Interviewer: What surface of the target does this nanobody cover?

Designer: It covers a patch of helix, strand and loop on an alpha-1,6-glucosidase domain-containing protein from Actinomycetes, where charged side chains border nonpolar ones. All the structures and outcomes here are computed, and none has been confirmed by experiment.

Interviewer: The target sequence is: MDAARARYGELLRIRASSPAFALGTLEEVQRRLSFPDSAEGVITMHVDTEGLDPRWRSVTVVFNATPAEHTQAMPSPAGREVALHPVQAGSADPVVRTASADRATGTLTVPARTVAVFVGV

The starting nanobody is: QVQLAESGGGLVQPGGSLRLSCSASGGSVRILDMGWYRQAPGKQRELVASIIIVLNDRTNYADSVKGRFTISRDNVEKRVYLEMNNLKPEDTAVYYCNALTYEGDYWGQGTQVTVSS

Here is the predicted structure of the unmutated complex.
């Protein structure tokens, strides 16, 4: 399977699996959605899913459009349980599987030209 | 499609122990993680413990159960256990098994755990 096609299929499955990606009102958007500061060529989207999603307390998507690996500060404090989304941890693309969350330093690492989804537990 | 079967619930005194079991059957779909969730009357369903199979069985626990509950799976990838020790009245809830797959999320029917003297 083409790696690009596999990546898109995995992202679609993630999108379908969580109410975080279908907030229904302006009030919910204002309360839950934020865009933490990121480097040029990087967008970080954070959704607080407490009380909305029984599986995850938060969902953070890092869009790294740059040709280099990016290290992003977590939207939440260091020491919180954060992990790469299981769909991506099992990705068909080995590059995607190298995305990681470091609890001790409070950082997310995202490969070049990669969209990575992280979940708070 | 995946079918989940829970067992091991029941009535137990405070300080007691129970072991919940969940088996998955019905398909060749790769299971990415499995976990236990609980819902008390009038409360939202909450994570109790999970095991992320595709992350080398990384385990996660709710703060309220750390040190008392242990999630594990046997050599067969499609069965998980929840060992619950030192049970407290606030652990009373319906416990649900969950499996995350590429095809969707699957939930068991739930098993009642009641901690009462």
């Amino acid at each position: 399977m083409d790696a690009a096609r596999a990546r898109y299929g995995e992202l679609l499955r993630i999108r379908a699996s969580s109410p975080a990606f279908a907030l229904g009102t302006l009030e919910e958007v204002q309360r839950r959605l934020s865009f933490p500061d990121s480097a040029e060529g990087v967008i970080t989207m954070h959704v607080d899913t407490e009380g909305l999603d029984p599986r995850w307390r938060s969902v953070t998507v890092v869009f790294n459009a740059t040709p280099a690996e990016h290290t992003q500060a977590m939207p939440s404090p260091a020491g919180r349980e954060v992990a790469l989304h299981p769909v991506q941890a099992g990705s068909a693309d080995p590059v995607v599987r190298t995305a990681s969350a470091d609890r001790a330093t409070g950082t997310l690492t995202v490969p070049a030209r990669t969209v990575a989804v992280f979940v708070g537990v | 499609q995946v079918q989940l079967a829970e067992s091991g619930g029941g009535l137990v005194q405070p300080g007691g122990s129970l072991r919940l079991s969940c088996s998955a059957s019905g398909g060749s779909v790769r299971i990415l993680d499995m976990g236990w969730y609980r819902q008390a009357p009038g409360k939202q369903r909450e994570l109790v413990a999970s095991i992320i199979i595709v992350l080398n069985d990384r385990t996660n626990y709710a703060d309220s159960v750390k040190g008392r509950f242990t999630i594990s799976r046997d050599n067969v990838e499609k069965r998980v256990y929840l060992e619950m020790n030192n049970l407290k009245p606030e652990d009373t809830a319906v416990y649900y098994c969950n499996a995350l797959t590429y095809e969707g999320d699957y939930w068991g029917q739930g098993t009642q755990v009641t901690v009462s003297s």

Numbering runs sequentially along each chain, without an antibody scheme. Each round is compared with the parent sequence, the best design so far. What do R58P and G104E do to the binder?

Designer: Computed binding goes down, and the variant has no reliable pose. In CDR2, R58 forms a salt bridge with target E81 and a hydrogen bond to the V82 backbone, which proline cannot do. But G104 in CDR3 also changes, so the cause is unsettled.

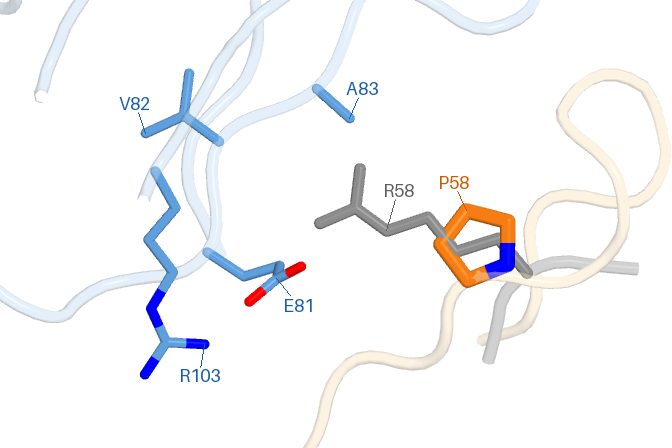
R58P near target E81, V82 and A83, with the old side chain gray, the new one orange and target residues blue. Only one of the repeated predictions is pictured each time, with dashes for its possible hydrogen bonds; some don't hold up in repeat predictions, and the text doesn't count them.

Interviewer: What about R30G with L32H, in CDR1?

Designer: The calculation disfavors them and cannot place the binder confidently. R30 hydrogen-bonds to the backbone of target G90, while L32 rests on P86 and V87. Removing the arginine side chain or putting polar histidine on that nonpolar surface could each be costly.

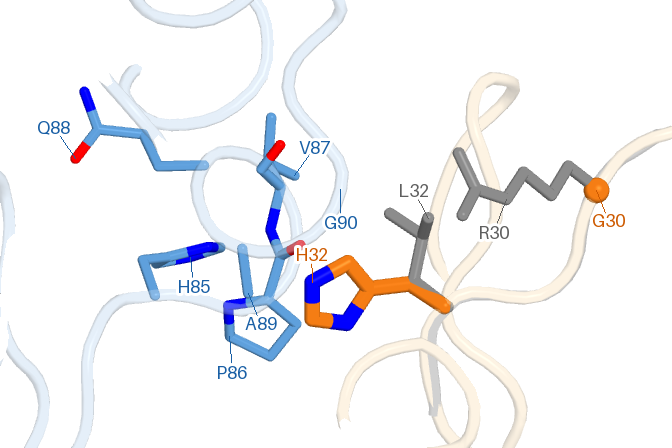
R30G and L32H laid onto the parent's pose, near target P86, V87 and G90.

Interviewer: And Y102F with D105P, in CDR3?

Designer: They are predicted to destabilize the complex, leaving its pose uncertain. Phenylalanine lacks the hydroxyl Y102 offers the backbone of target V87 and G90, and proline lacks the charge D105 pairs with target R13 and R55. Either loss might matter.

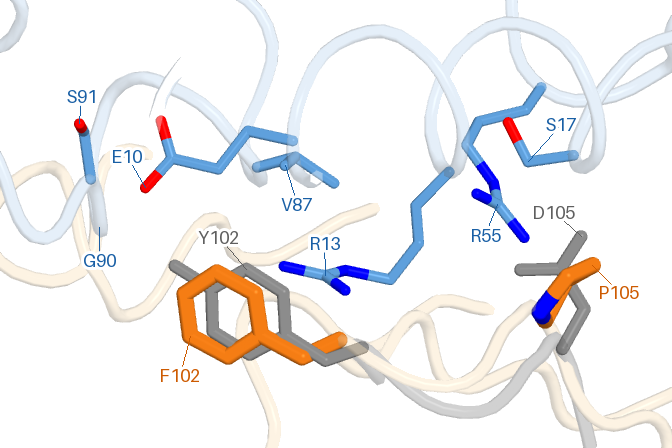
Y102F and D105P with target R13, R55, V87 and G90.

Interviewer: How does L100M fare?

Designer: Computed binding goes up sharply, and this becomes the parent sequence. Leucine in this CDR3 position lies against target R55 and P86. Methionine keeps those contacts and reaches H85, probably because its longer, flexible chain fits the surface better.

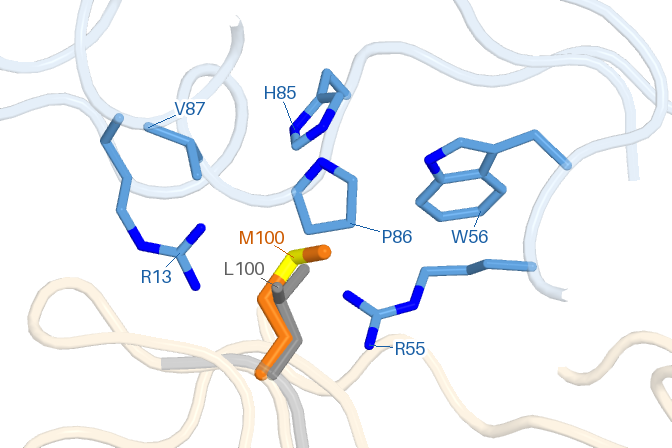
L100M beside target R55, H85 and P86.

Interviewer: What happens with G104D?

Designer: Computed binding is essentially unchanged, so the parent stays. Glycine and aspartate both hydrogen-bond to target R13 through their backbone, and the added charge finds no salt bridge.

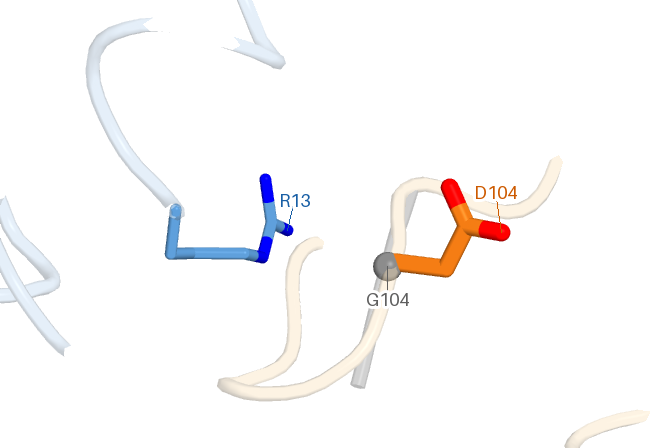
G104D beside target R13.

Interviewer: And I52W, in CDR2?

Designer: It is predicted to diminish binding. Isoleucine touches target P86, while tryptophan also reaches W56, A83, V119 and V121, and binder M100 and Y102 gain contacts too. These additions don't explain the decline, though the bulky ring may fit awkwardly.

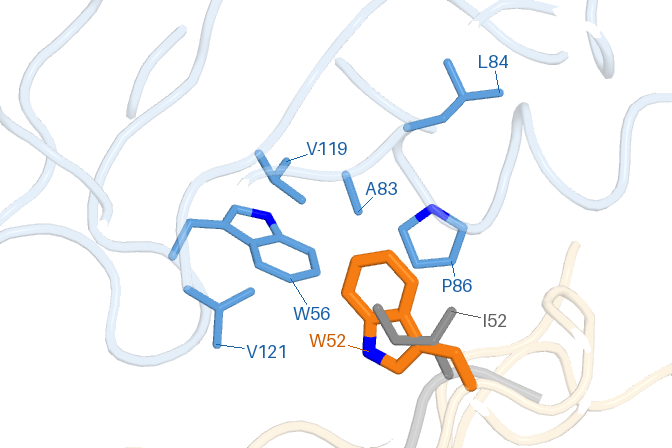
I52W among target W56, A83, P86, V119 and V121.

Interviewer: What do D33Y and Y102L do together?

Designer: They are favored by the calculation and carried forward. In CDR1, D33 touches only target P86, whereas tyrosine extends to R55 and W56, and binder M100 also gains W56. L102 keeps its V87 packing and its backbone bond to R13 but gives up tyrosine's other hydrogen bonds. Binder Q44 and N98 lose hydrogen bonds too. Better packing may outweigh these losses, though neither substitution can take sole credit.

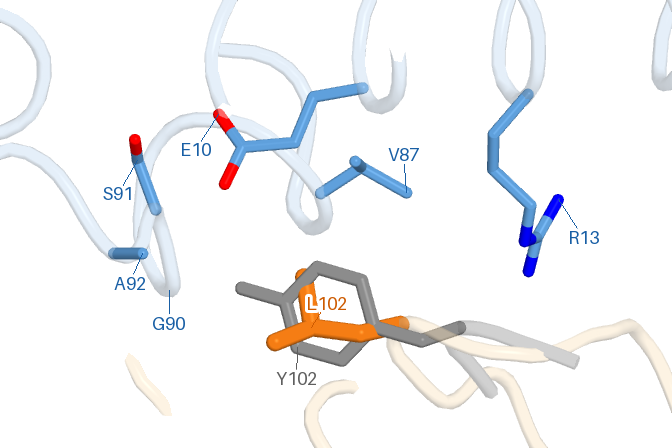
Y102L near target R13, V87, G90 and S91.

Interviewer: What does Y33F do to that parent?

Designer: Computed binding drops. Phenylalanine stays on target W56 and P86 but loses R55. Although binder R45 and W107 gain contacts around target P54, the result suggests that tyrosine's hydroxyl helps seat the ring.

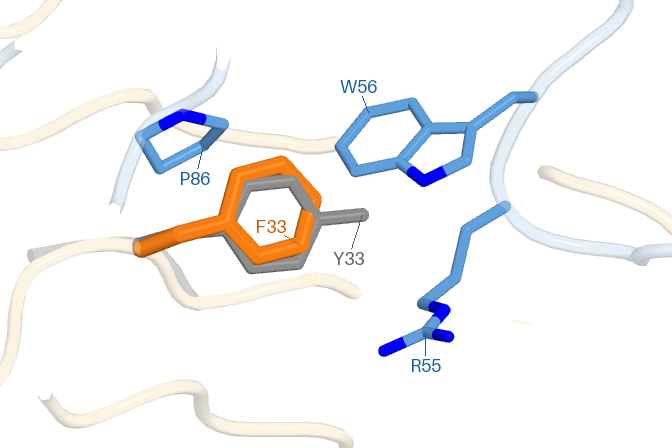
Y33F beside target R55, W56 and P86.

Interviewer: And Y33F combined with D105L?

Designer: The pair is strongly disfavored by the calculation, with no dependable pose. Leucine cannot form the salt bridges from D105 to target R13 and R55. Since Y33F alone costs less, D105L probably deepens the loss.

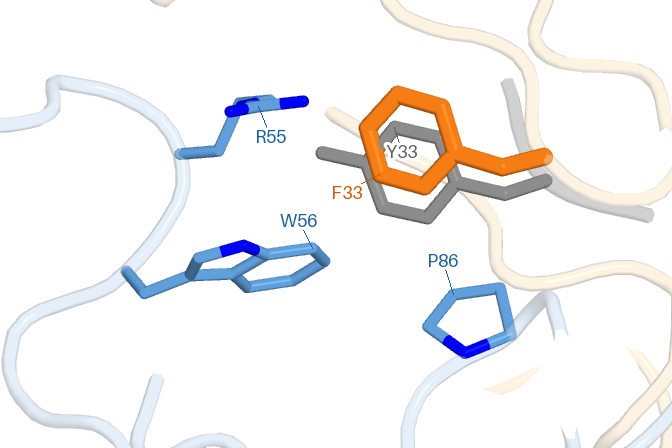
Y33F, from the variant with D105L, near target R55, W56 and P86.

Interviewer: How about R30K and Y33K?

Designer: They are predicted to diminish binding greatly, and the pose becomes uncertain. R30 only grazes target G90 in this parent. I suspect K33 more, since it replaces an aromatic ring with a positive charge near target R55, but the effects aren't separated.

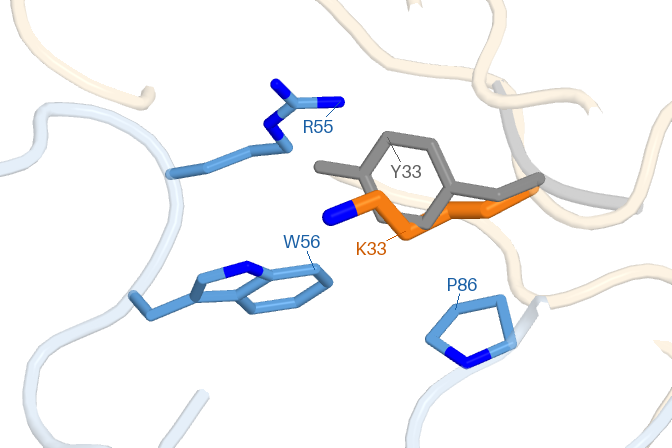
Y33K laid onto the parent's pose, near target R55, W56 and P86.

Interviewer: What comes of R30S with D105Y?

Designer: Computed binding falls steeply, again without a trustworthy pose. Serine shortens a side chain that has little contact, while tyrosine puts a bulky, neutral ring where aspartate pairs with target R13 and R55. The lost charge seems the likelier cause.

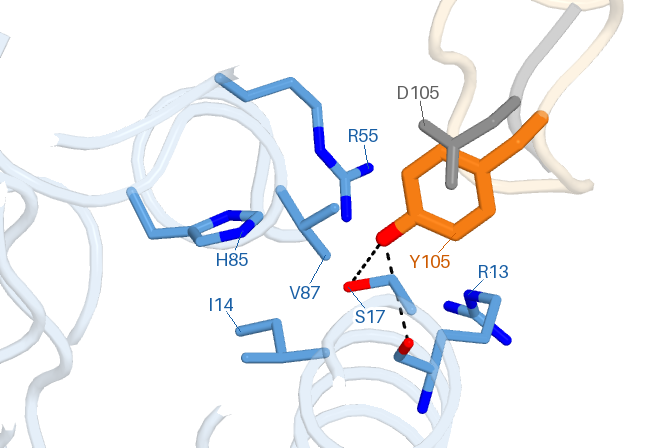
D105Y near target R13, S17 and R55.

Interviewer: And Y33L with L55I?

Designer: These are predicted to destabilize the complex substantially. In CDR2, binder I55 touches target A89 just as leucine does. L33 keeps P86 but loses target R55 and W56, which suggests that leucine is too small to replace the ring.

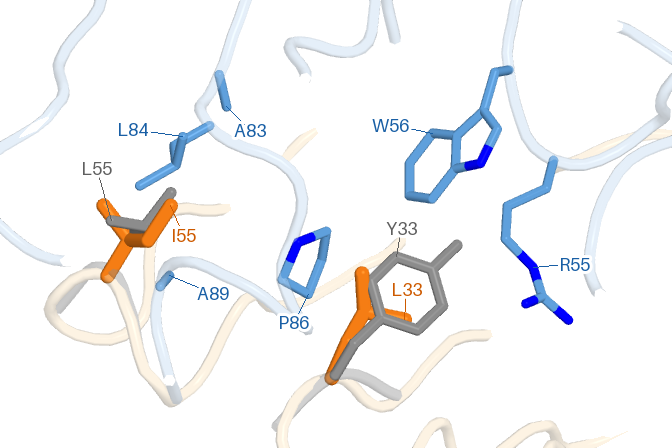
Y33L and L55I with target R55, W56, P86 and A89.

Interviewer: What does D105Q do by itself?

Designer: Computed binding goes down a long way. Glutamine still touches and hydrogen-bonds to target R55, but the salt bridges disappear. Binder Y33 and M100 also lose R55, and T101 loses its backbone bond to R13. The negative charge appears to hold the arginines in place for these neighbors.

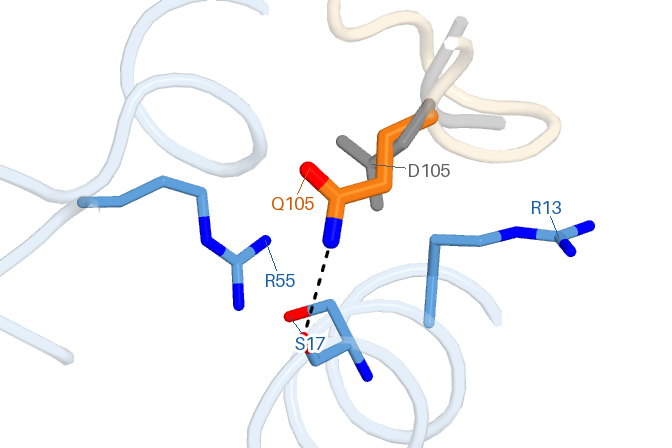
D105Q beside target R13, S17 and R55.

Interviewer: How do R30Y and T101E fare?

Designer: The calculation disfavors them heavily. Y30 makes no lasting target contact, E101 keeps threonine's backbone bond to target R13, and binder L102 slips off V87. Those modest changes don't fully explain so large a drop.

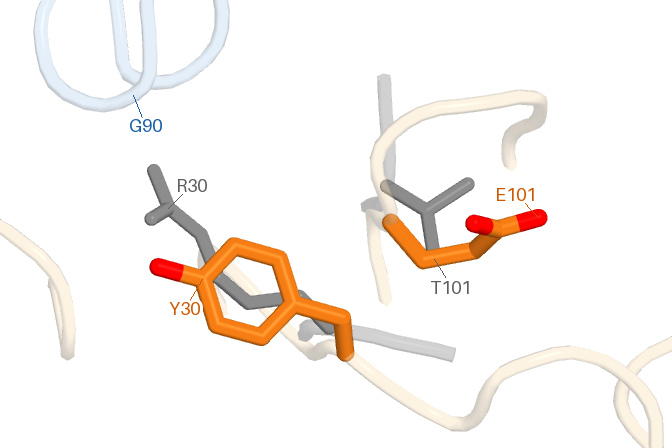
R30Y and T101E, with target G90.

Interviewer: And D105R?

Designer: It is predicted to diminish binding severely, and no reliable pose emerges. Reversing the charge removes the salt bridges to target R13 and R55 and probably repels these arginines.

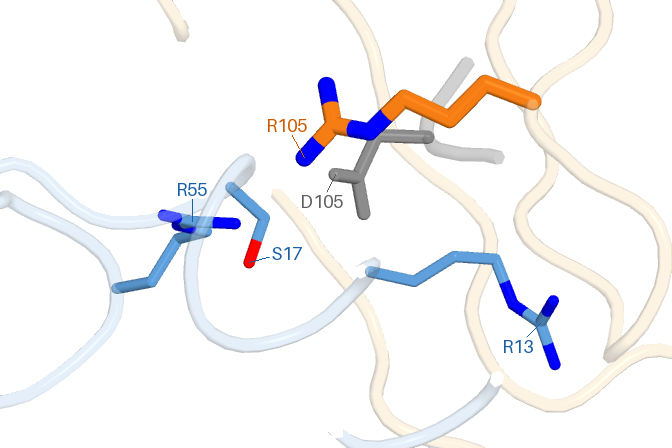
D105R near target R13, S17 and R55.

Interviewer: What about V54A with G104D?

Designer: They are predicted to boost binding, and both join the parent sequence. In CDR2, alanine keeps valine's contact with target A89 but leaves P86, while D104 keeps the backbone bond to R13. G104D alone is neutral in an earlier parent, which points tentatively to V54A. A smaller side chain may ease the fit, but the contacts show no clear gain.

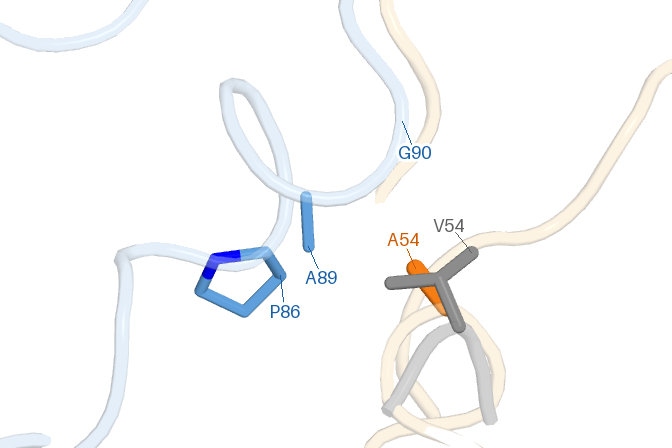
V54A near target P86, A89 and G90.

Interviewer: What happens with N98L and E103R, in CDR3?

Designer: The pair is predicted to stabilize the complex and is kept. N98 hardly reaches target R55, whereas leucine packs against it, plausibly along the nonpolar part of the arginine. Position 103 only brushes R13 before and after, and binder L102 loses its backbone bond to R13. The new packing is the likelier benefit, though it isn't isolated.

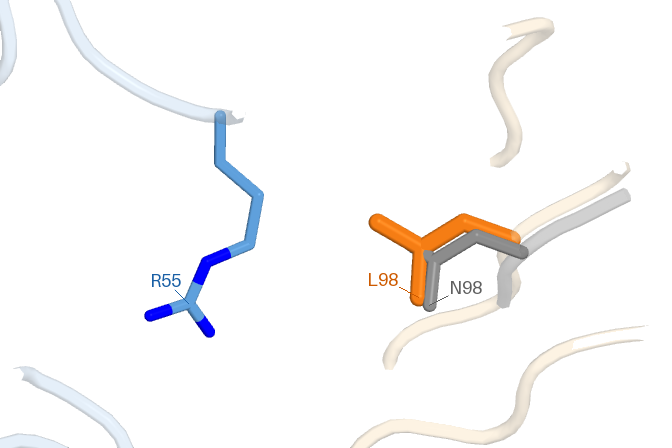
N98L beside target R55.

Interviewer: And L98V?

Designer: Computed binding goes down, so leucine stays. The shorter valine has no steady contact with target R55. Although binder L102 regains its bond to R13, reach at position 98 seems to matter more.

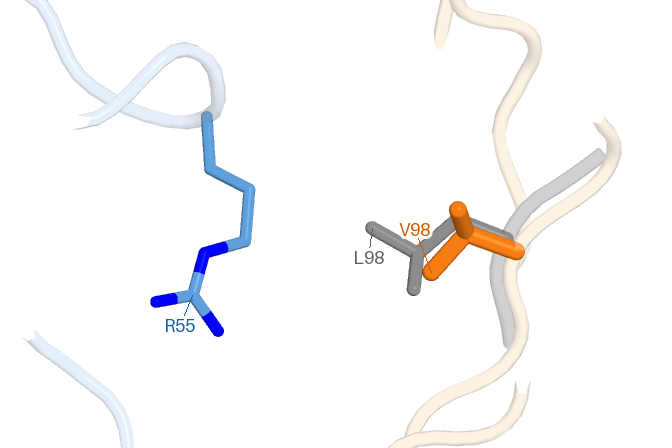
L98V beside target R55.

Interviewer: Which design comes out best overall?

Designer: The one carrying D33Y, V54A, N98L, L100M, Y102L, E103R and G104D. Its computed binding is far above that of the starting nanobody, and its interface is predicted with confidence: QVQLAESGGGLVQPGGSLRLSCSASGGSVRILYMGWYRQAPGKQRELVASIIIALNDRTNYADSVKGRFTISRDNVEKRVYLEMNNLKPEDTAVYYCLAMTLRDDYWGQGTQVTVSS

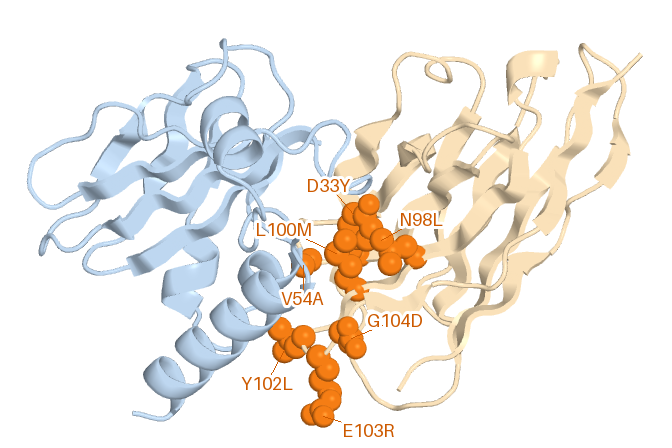
The final complex, with the target pale blue, the binder pale orange and the changed side chains as orange spheres.

Interviewer: So what does this target want from a binder?

Designer: The predictions favor aspartate at binder position 105, paired with target R13 and R55, with packing close by. That means methionine at 100 against R55, W56 and P86, tyrosine at 33 on W56 and P86, and leucine at 98 reaching R55. The backbone at binder positions 101 and 104 also bonds to R13.

Around that center, the favored design has nonpolar L32, I52, A54, L55 and L102 along the target's P86 to G90 stretch. R58 pairs with target E81, R30 bonds to G90, and framework Y37 and N60 add packing, though these preferences are less well established.

The calculations argue against removing or reversing the charge at 105, replacing the tyrosine at 33, shortening 98 to valine, or putting tryptophan at 52, where extra contacts come with weaker predicted binding.